User: The target is a DUF695 domain-containing protein from Sphingomonadaceae, and the sequence may be only one domain of it. The binder is a small three-helix protein of 82 residues. What does the binding site look like?
Target: MGFFDWFKRRVQPPAEAAPPPAPEVLEPDTPWRVGCGDDDVWMIDPEGVRRSVALADLFAIAIEASDTGTAGLDVWWLFYGEDEDLAFSAPLGAAGQAAMVARLSTLPGFRHDRLAEATESSDVDTFVLWQRPFD
Starting design: MSLYESVKEFFELAEKELSEEEMEELKEKLDEFGEKYDEYMKNRAEMSPEDRKEAAKELNKQALSLIAEIALKKHEKKQERQ

Expert: The site is mixed. The target offers a loop around E27, P28 and D29, a second loop at A71, G72 and L73 leading to the acidic D74, and a greasier area formed by W77, L92, A98, V101, A102 and L115. T119 and H112 lie toward one end. In the starting design, helix 1 covers P28 and the alanines, helix 2 meets the E27 loop, and helix 3 runs across most of the rest. Everything said here about binding comes from computed structures, not from laboratory measurements.

User: Take N60 on the binder's helix 3, which rests against the target's L92 and G93. Does the binder bind the target better with N60S?

Expert: No, it is predicted to be far worse, so the starting design remains the best design so far. S60 makes only slight contact with the target's L92, G93 and Q97, and the whole binder shifts in the model. Serine is smaller than asparagine, so it probably fills this spot less well.

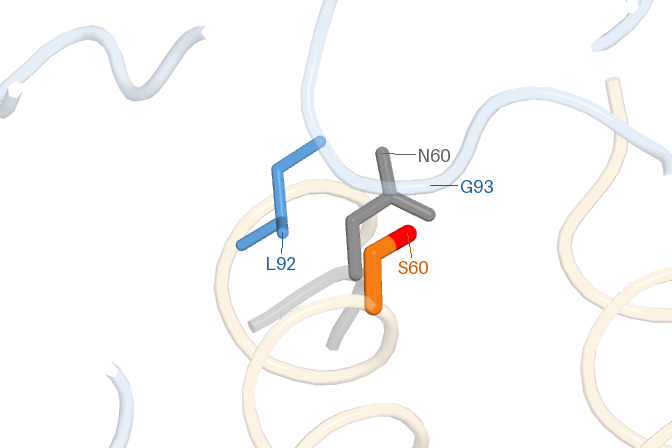
Close-up of N60S with the old binder laid onto the new pose, the old side chain in gray, the new one in orange and the target's L92 and G93 in blue. The close-ups each come from a single predicted structure, whose polar contacts are dashed; the text goes by what most predictions agree on, which may be fewer bonds.

User: Next, Y40E + R52P + K57A. Y40 on helix 2 hydrogen-bonds to the target's E27 and lies on P28. On helix 3, R52 just grazes E27, while K57 hydrogen-bonds to the backbone of A71, G72 and L73 and forms a salt bridge with D74. Does the trio help or hurt?

Expert: It hurts, and by a large margin in the predictions. The starting design stays the best design so far. The model finds no reliable way to dock this variant, so there are no new contacts to read. K57A removes the charge that pairs with the target's D74, and Y40E puts a negative charge near E27. Either could contribute, but the mutations aren't separated.

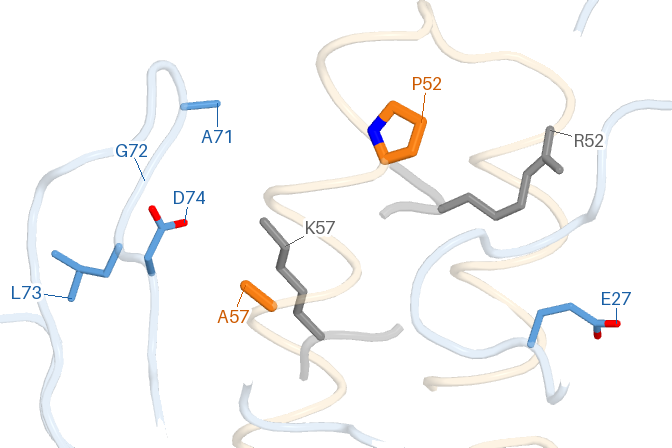
Close-up of K57A and R52P, with the target's E27, A71, G72, L73 and D74.

User: Now Y40W + K57D + L72V, again on the starting design. Y40 and K57 have the contacts just described, and L72 on helix 3 sits against the target's H112. How would you classify this variant: affinity-enhancing, affinity-reducing or neutral?

Expert: Affinity-reducing, with a large predicted loss, so the best design so far is unchanged. W40 now lies on the target's E27, and V72 keeps its place on H112. D57 only grazes G72 and L73. The binder's K53 picks up a salt bridge with D74, yet that doesn't rescue the design. A likely factor is that K57D sets a negative charge near the target's negative D74, though three mutations came together.

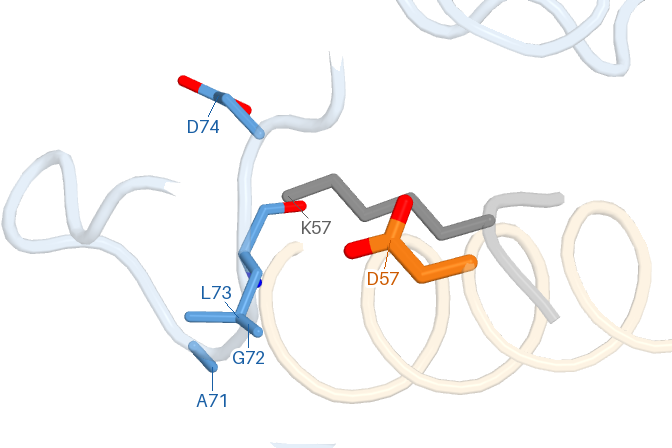
Close-up of K57D, with the target's A71, G72, L73 and D74.

User: What about S2R + K57R + K61H? S2, in the loop before helix 1, only grazes the target's D29. K57 holds the A71 to D74 stretch, and K61 on helix 3 touches T119 and hydrogen-bonds to the backbone of S121. Could these mutations cost the binder some of its grip?

Expert: Yes, the grip is expected to loosen greatly, and the starting design is kept. No dependable pose emerges, so the new side chains can't be assigned contacts. K57R keeps the positive charge, so charge alone may not be enough at that position, but the shared blame leaves this open.

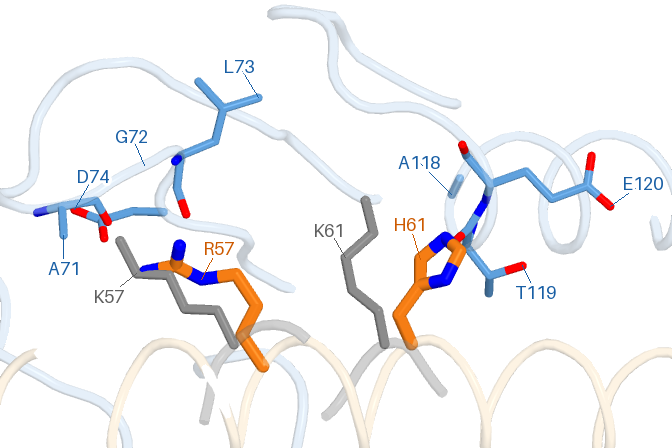
Close-up of K57R and K61H laid onto the earlier design's pose, with the target's A71, G72, L73, D74, A118, T119 and E120.

User: Try F10R + Y40R + E54Q. F10 on helix 1 sits against the target's A98 and A102, Y40 meets E27 and P28, and E54 on helix 3 brushes A71 and G72. Does the binder bind the target better with these?

Expert: No, much worse by prediction, and the best design so far still stands. The model can't place the variant with any certainty. F10R swaps an aromatic ring for a charged chain beside two alanines, which is a plausible problem. The other two mutations may share the responsibility.

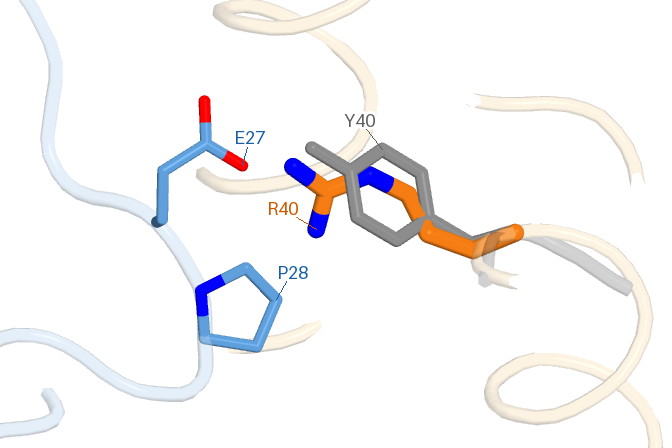
Close-up of Y40R laid onto the earlier design's pose, with the target's E27 and P28.

User: K61Q on its own, then. K61 touches the target's T119 and hydrogen-bonds to the backbone of S121. Does the mutation help or hurt?

Expert: It hurts: the design is predicted to be worse, though not drastically, and the starting design is retained. Q61 has only loose contacts with the target's V75, L92, T119 and S121, and the hydrogen bond is gone. The binder's R52 gains a salt bridge with E27, while L64 loses its contact with Q97. Glutamine is shorter than lysine and uncharged, so it probably can't replace what K61 does here.

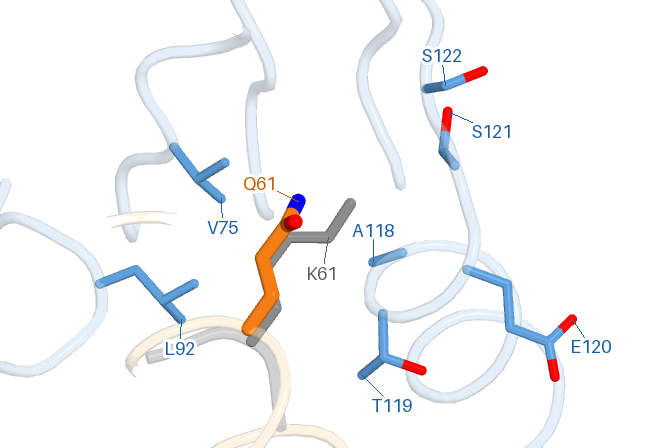
Close-up of K61Q, with the target's V75, L92, A118, T119, E120, S121 and S122.

User: Consider L64H. L64 is on helix 3, nestled among the target's W77, L92, Q97, L115 and T119. Is that variant affinity-enhancing, affinity-reducing or neutral?

Expert: Affinity-reducing, and strongly so in the predictions. The starting design remains the best design so far. This single mutation leaves the model without a trustworthy pose. Histidine is more polar than leucine, which likely suits a largely greasy pocket poorly.

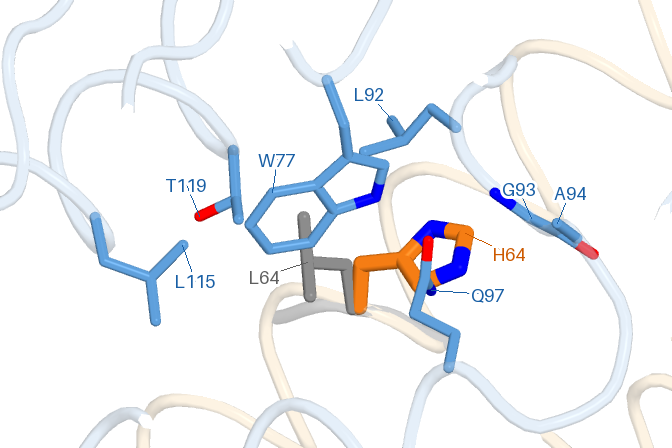
Close-up of L64H laid onto the earlier design's pose, with the target's W77, L92, G93, A94, Q97, L115 and T119.

User: And Y40N + N60G + L64M? Y40 meets the target's E27 and P28, N60 rests on L92 and G93, and L64 fills the pocket around W77 and L115. Could the binder lose some of its grip?

Expert: Yes, the computed grip loosens greatly, so nothing is carried forward. Once more the model settles on no clear pose. N60G removes a whole side chain and Y40N removes an aromatic ring, so lost contact is a reasonable suspicion. L64M stays greasy, but its own effect can't be told from this design.

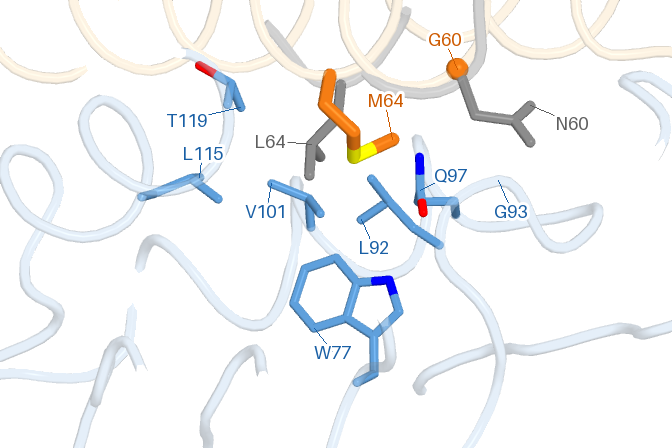
Close-up of L64M and N60G laid onto the earlier design's pose, with the target's W77, L92, G93, Q97, V101, L115 and T119.

User: Now K53E. K53 on helix 3 lies against the target's V25. Does the binder bind the target better with that mutation?

Expert: No, it is predicted to bind about the same, and the starting design stays in place. E53 hydrogen-bonds to the target's T70 and rests on A71, but it also brings a negative charge close to D74. The new contacts and that repulsion may roughly cancel.

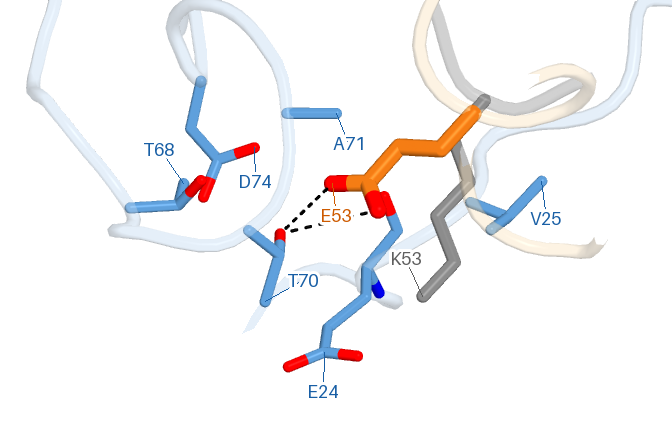
Close-up of K53E, with the target's E24, V25, T68, T70, A71 and D74.

User: Then L3P + M41Y + A68M. L3 on helix 1 sits on the target's P28, and its backbone hydrogen-bonds to D29. M41 on helix 2 grazes D29, and A68 on helix 3 sits against L115. Do they help or hurt?

Expert: They hurt badly, according to the predictions, and the best design so far is unchanged. The model has no firm pose to offer. Proline lacks the backbone hydrogen that most residues have, and methionine is much bulkier than alanine, so L3P and A68M are both suspects. Neither can be singled out.

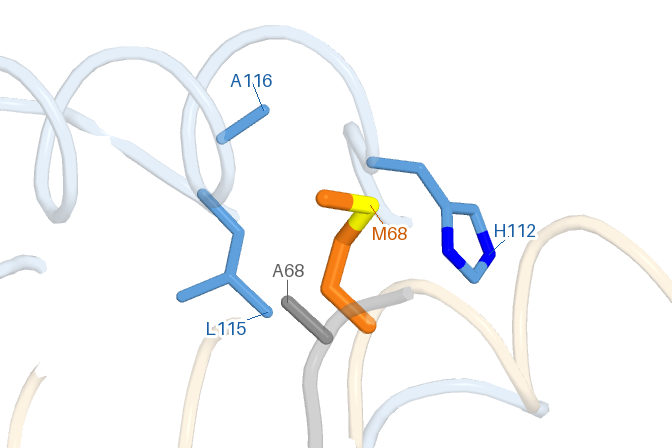
Close-up of A68M laid onto the earlier design's pose, with the target's H112, L115 and A116.

User: How would you classify K53R + A56L + H75M? All three are on helix 3: K53 lies on the target's V25, A56 grazes L26, E27 and P28, and H75 sits on H112.

Expert: Affinity-reducing, with a large modelled drop, so the starting design is kept. Locally the contacts look respectable: R53 forms a salt bridge with the target's D74, L56 rests on E27 and M75 still covers H112. But the binder shifts, and F10 trades A98 and A102 for the target's F7. The larger leucine at position 56 may help push the binder away, though the combination doesn't prove it.

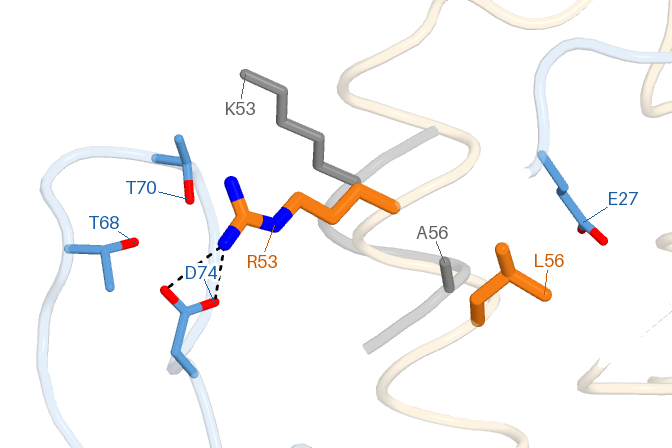
Close-up of K53R and A56L with the old binder laid onto the new pose, with the target's E27, T68, T70 and D74.

User: Look at A68F alone. A68 sits against the target's L115. Could the mutation cost the binder some of its grip?

Expert: Yes, a large loss of grip is predicted, and the best design so far is still the starting one. No credible pose comes out of the model. Phenylalanine is far larger than alanine, so there is probably too little room for it.

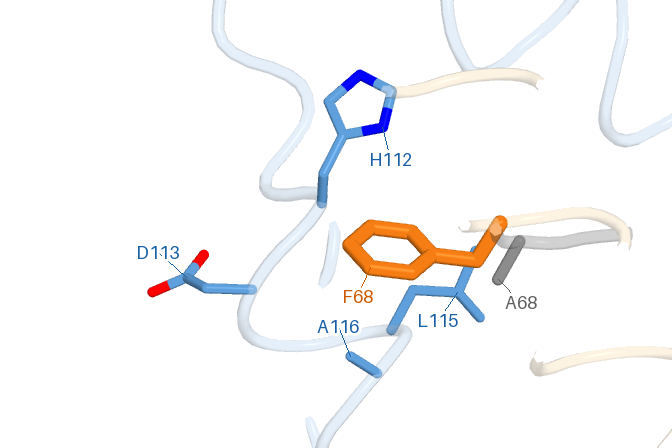
Close-up of A68F laid onto the earlier design's pose, with the target's H112, D113, L115 and A116.

User: What about the very first residue? M1 lies in the loop before helix 1 and only grazes the target's D29. Does the binder bind the target better with M1P?

Expert: Yes, better by prediction, so M1P is carried forward and this variant becomes the best design so far. P1 still only grazes the target's D29, just as M1 did. The contacts don't explain the gain.

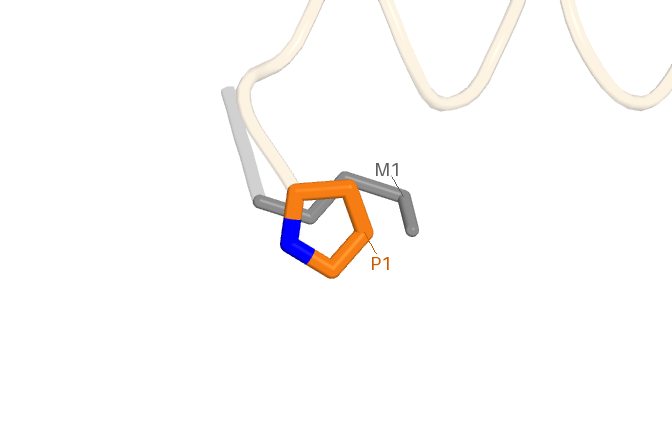
Close-up of M1P, with no target residue close enough to be drawn.

User: Building on that, L3D + S6D + K53Y. L3 sits on the target's P28, S6 on helix 1 grazes A98, and K53 now only grazes L26 and A71. Does the set help or hurt?

Expert: It hurts, with a large predicted loss, and the M1P design stays the best so far. D6 hydrogen-bonds to the backbone of the target's G96 and rests on A95, and Y53 hydrogen-bonds to D74. D3, however, has no lasting contact, and the binder shifts. Replacing a greasy leucine with a charged residue beside P28 is a plausible cause, but not an isolated one.

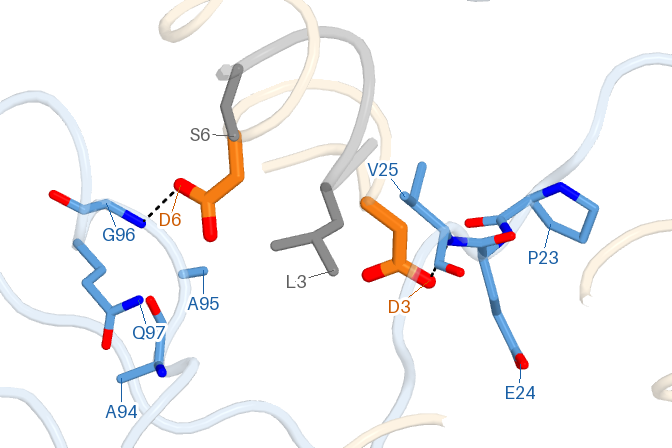
Close-up of S6D and L3D with the old binder laid onto the new pose, with the target's P23, E24, V25, A94, A95, G96 and Q97.

User: Back to position 60, with N60Y. N60 touches the target's L92 and G93. Is this one affinity-enhancing, affinity-reducing or neutral?

Expert: Affinity-reducing, again by a large predicted margin, so the M1P design is kept. Y60 actually touches more of the target: L26, E27, P28, L92 and G93, with a hydrogen bond to the backbone of E27. More contact isn't always better. Tyrosine's bulk may strain the fit here, just as serine may have been too small.

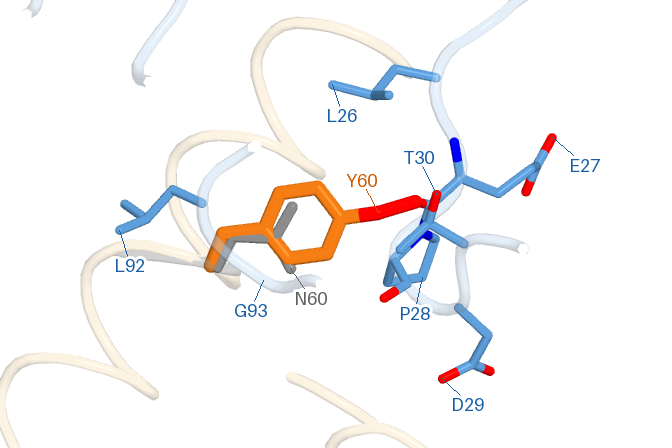
Close-up of N60Y, with the target's L26, E27, P28, D29, T30, L92 and G93.

User: Now S6E + F10Y + R44K. S6 grazes the target's A98, F10 sits on A98 and A102, and R44 on helix 2 forms a salt bridge with E27. Could this cost the binder some of its grip?

Expert: No, the grip is predicted to tighten, so all three mutations join M1P in the new best design so far. E6 hydrogen-bonds to the backbone of the target's G96, Q97 and A98, and Y10 keeps F10's place on A98 and A102. K44 only grazes E27, so that salt bridge is lost. The new bonds from E6 probably outweigh it, but the three mutations weren't tested apart.

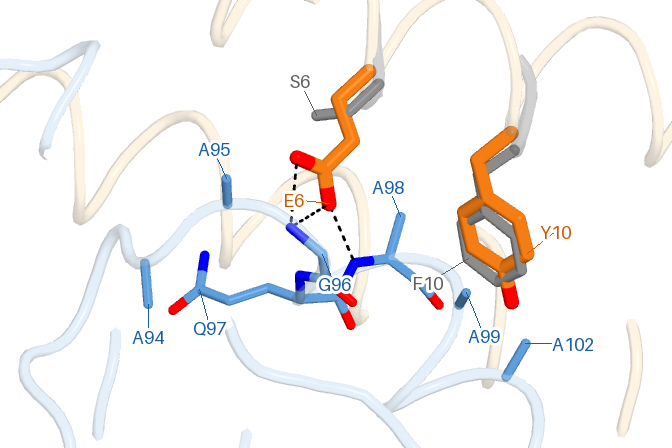
Close-up of S6E and F10Y, with the target's A94, A95, G96, Q97, A98, A99 and A102.

User: On that design, does the binder bind the target better with L72Q? L72 sits on the target's H112.

Expert: No, about the same in the predictions, so L72 is kept. Q72 still rests on the target's H112. This position seems to accept either a greasy or a polar side chain, probably because both can reach the histidine.

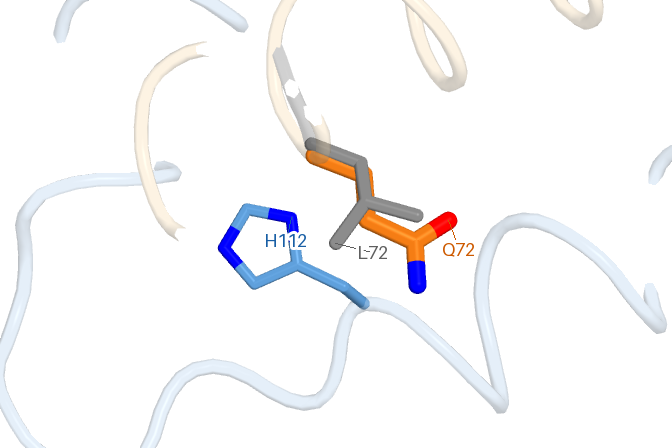
Close-up of L72Q, with the target's H112.

User: And Y10M? Y10 covers the target's A98 and A102. Does it help or hurt?

Expert: Neither: the computed binding is about the same, and Y10 stays. M10 covers the same two alanines. Nearby, E6 gives up its hydrogen bond to the backbone of A98 and leans on A95, while L64 regains Q97. Tyrosine and methionine are both sizeable and uncharged, which may be what matters here.

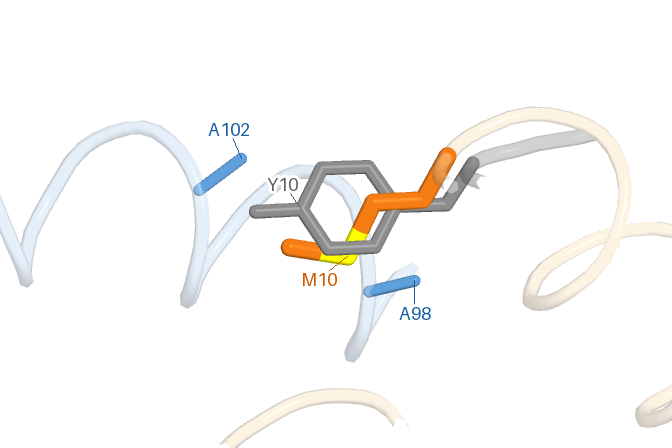
Close-up of Y10M, with the target's A98 and A102.

User: Consider K53E + A68L + L72Q. K53 touches the target's V25 and A71, A68 sits on L115, and L72 sits on H112. How would you classify it?

Expert: Affinity-reducing, with a large predicted loss, so the best design so far is unchanged. E53 hydrogen-bonds to the target's T70 but comes near D74, L68 reaches H112, L115 and A116, and Q72 stays on H112. The binder shifts, and the L3 backbone bond moves from D29 to E27. K53E and L72Q each looked neutral alone, so the bulkier A68L is the likelier cause, though they could also interact.

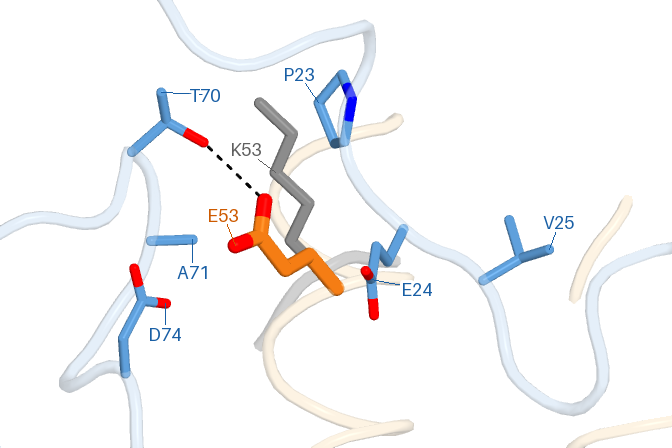
Close-up of K53E, with the target's P23, E24, V25, T70, A71 and D74.

User: Which design is the best overall, then?

Expert: It is the one carrying M1P + S6E + F10Y + R44K, predicted to bind far better than the starting design, with a confidently modelled interface.
Final design: PSLYEEVKEYFELAEKELSEEEMEELKEKLDEFGEKYDEYMKNKAEMSPEDRKEAAKELNKQALSLIAEIALKKHEKKQERQ

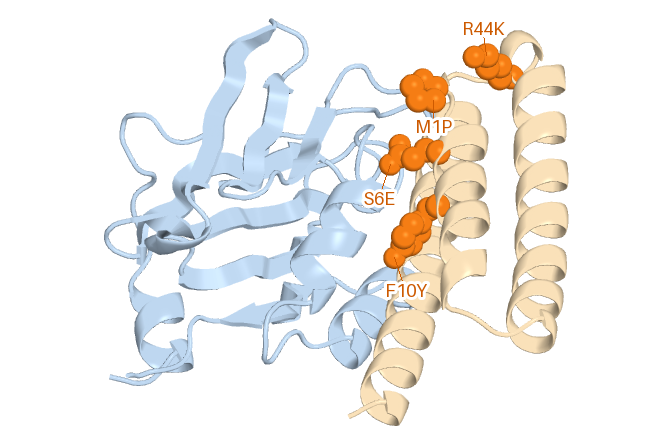
The whole final complex, with the target in pale blue, the binder in pale orange and the side chains that differ from the start as orange spheres.

User: So what does this target want from a binder?

Expert: The predictions favor a helix 3 that fits closely. Position 64 wants a greasy side chain, leucine, in the pocket around the target's W77, L92 and L115; histidine alone is ruinous there. Position 68 wants something small against L115: phenylalanine fails alone, and methionine and leucine fail in combinations. Position 60 favors asparagine, since both the smaller serine and the larger tyrosine do much worse.

Lysine is favored at 61, where glutamine alone is worse, and at 57, near D74 and the exposed backbone of A71 to L73. The case at 57 is less certain, because alanine, aspartate and arginine were only tried alongside other mutations. The same doubt covers Y40 and L3, which meet the P28 loop and whose replacements all came in losing groups.

On helix 1, position 10 favors a sizeable uncharged side chain over A98 and A102, and glutamate at position 6 looks promising for the backbone of G96 to A98, though it arrived with two other mutations. Positions 53 and 72 look more forgiving when changed alone. What to avoid, by these predictions, is bulk at 60 or 68, polarity at 64, and trusting a longer list of contacts when the fit itself has changed.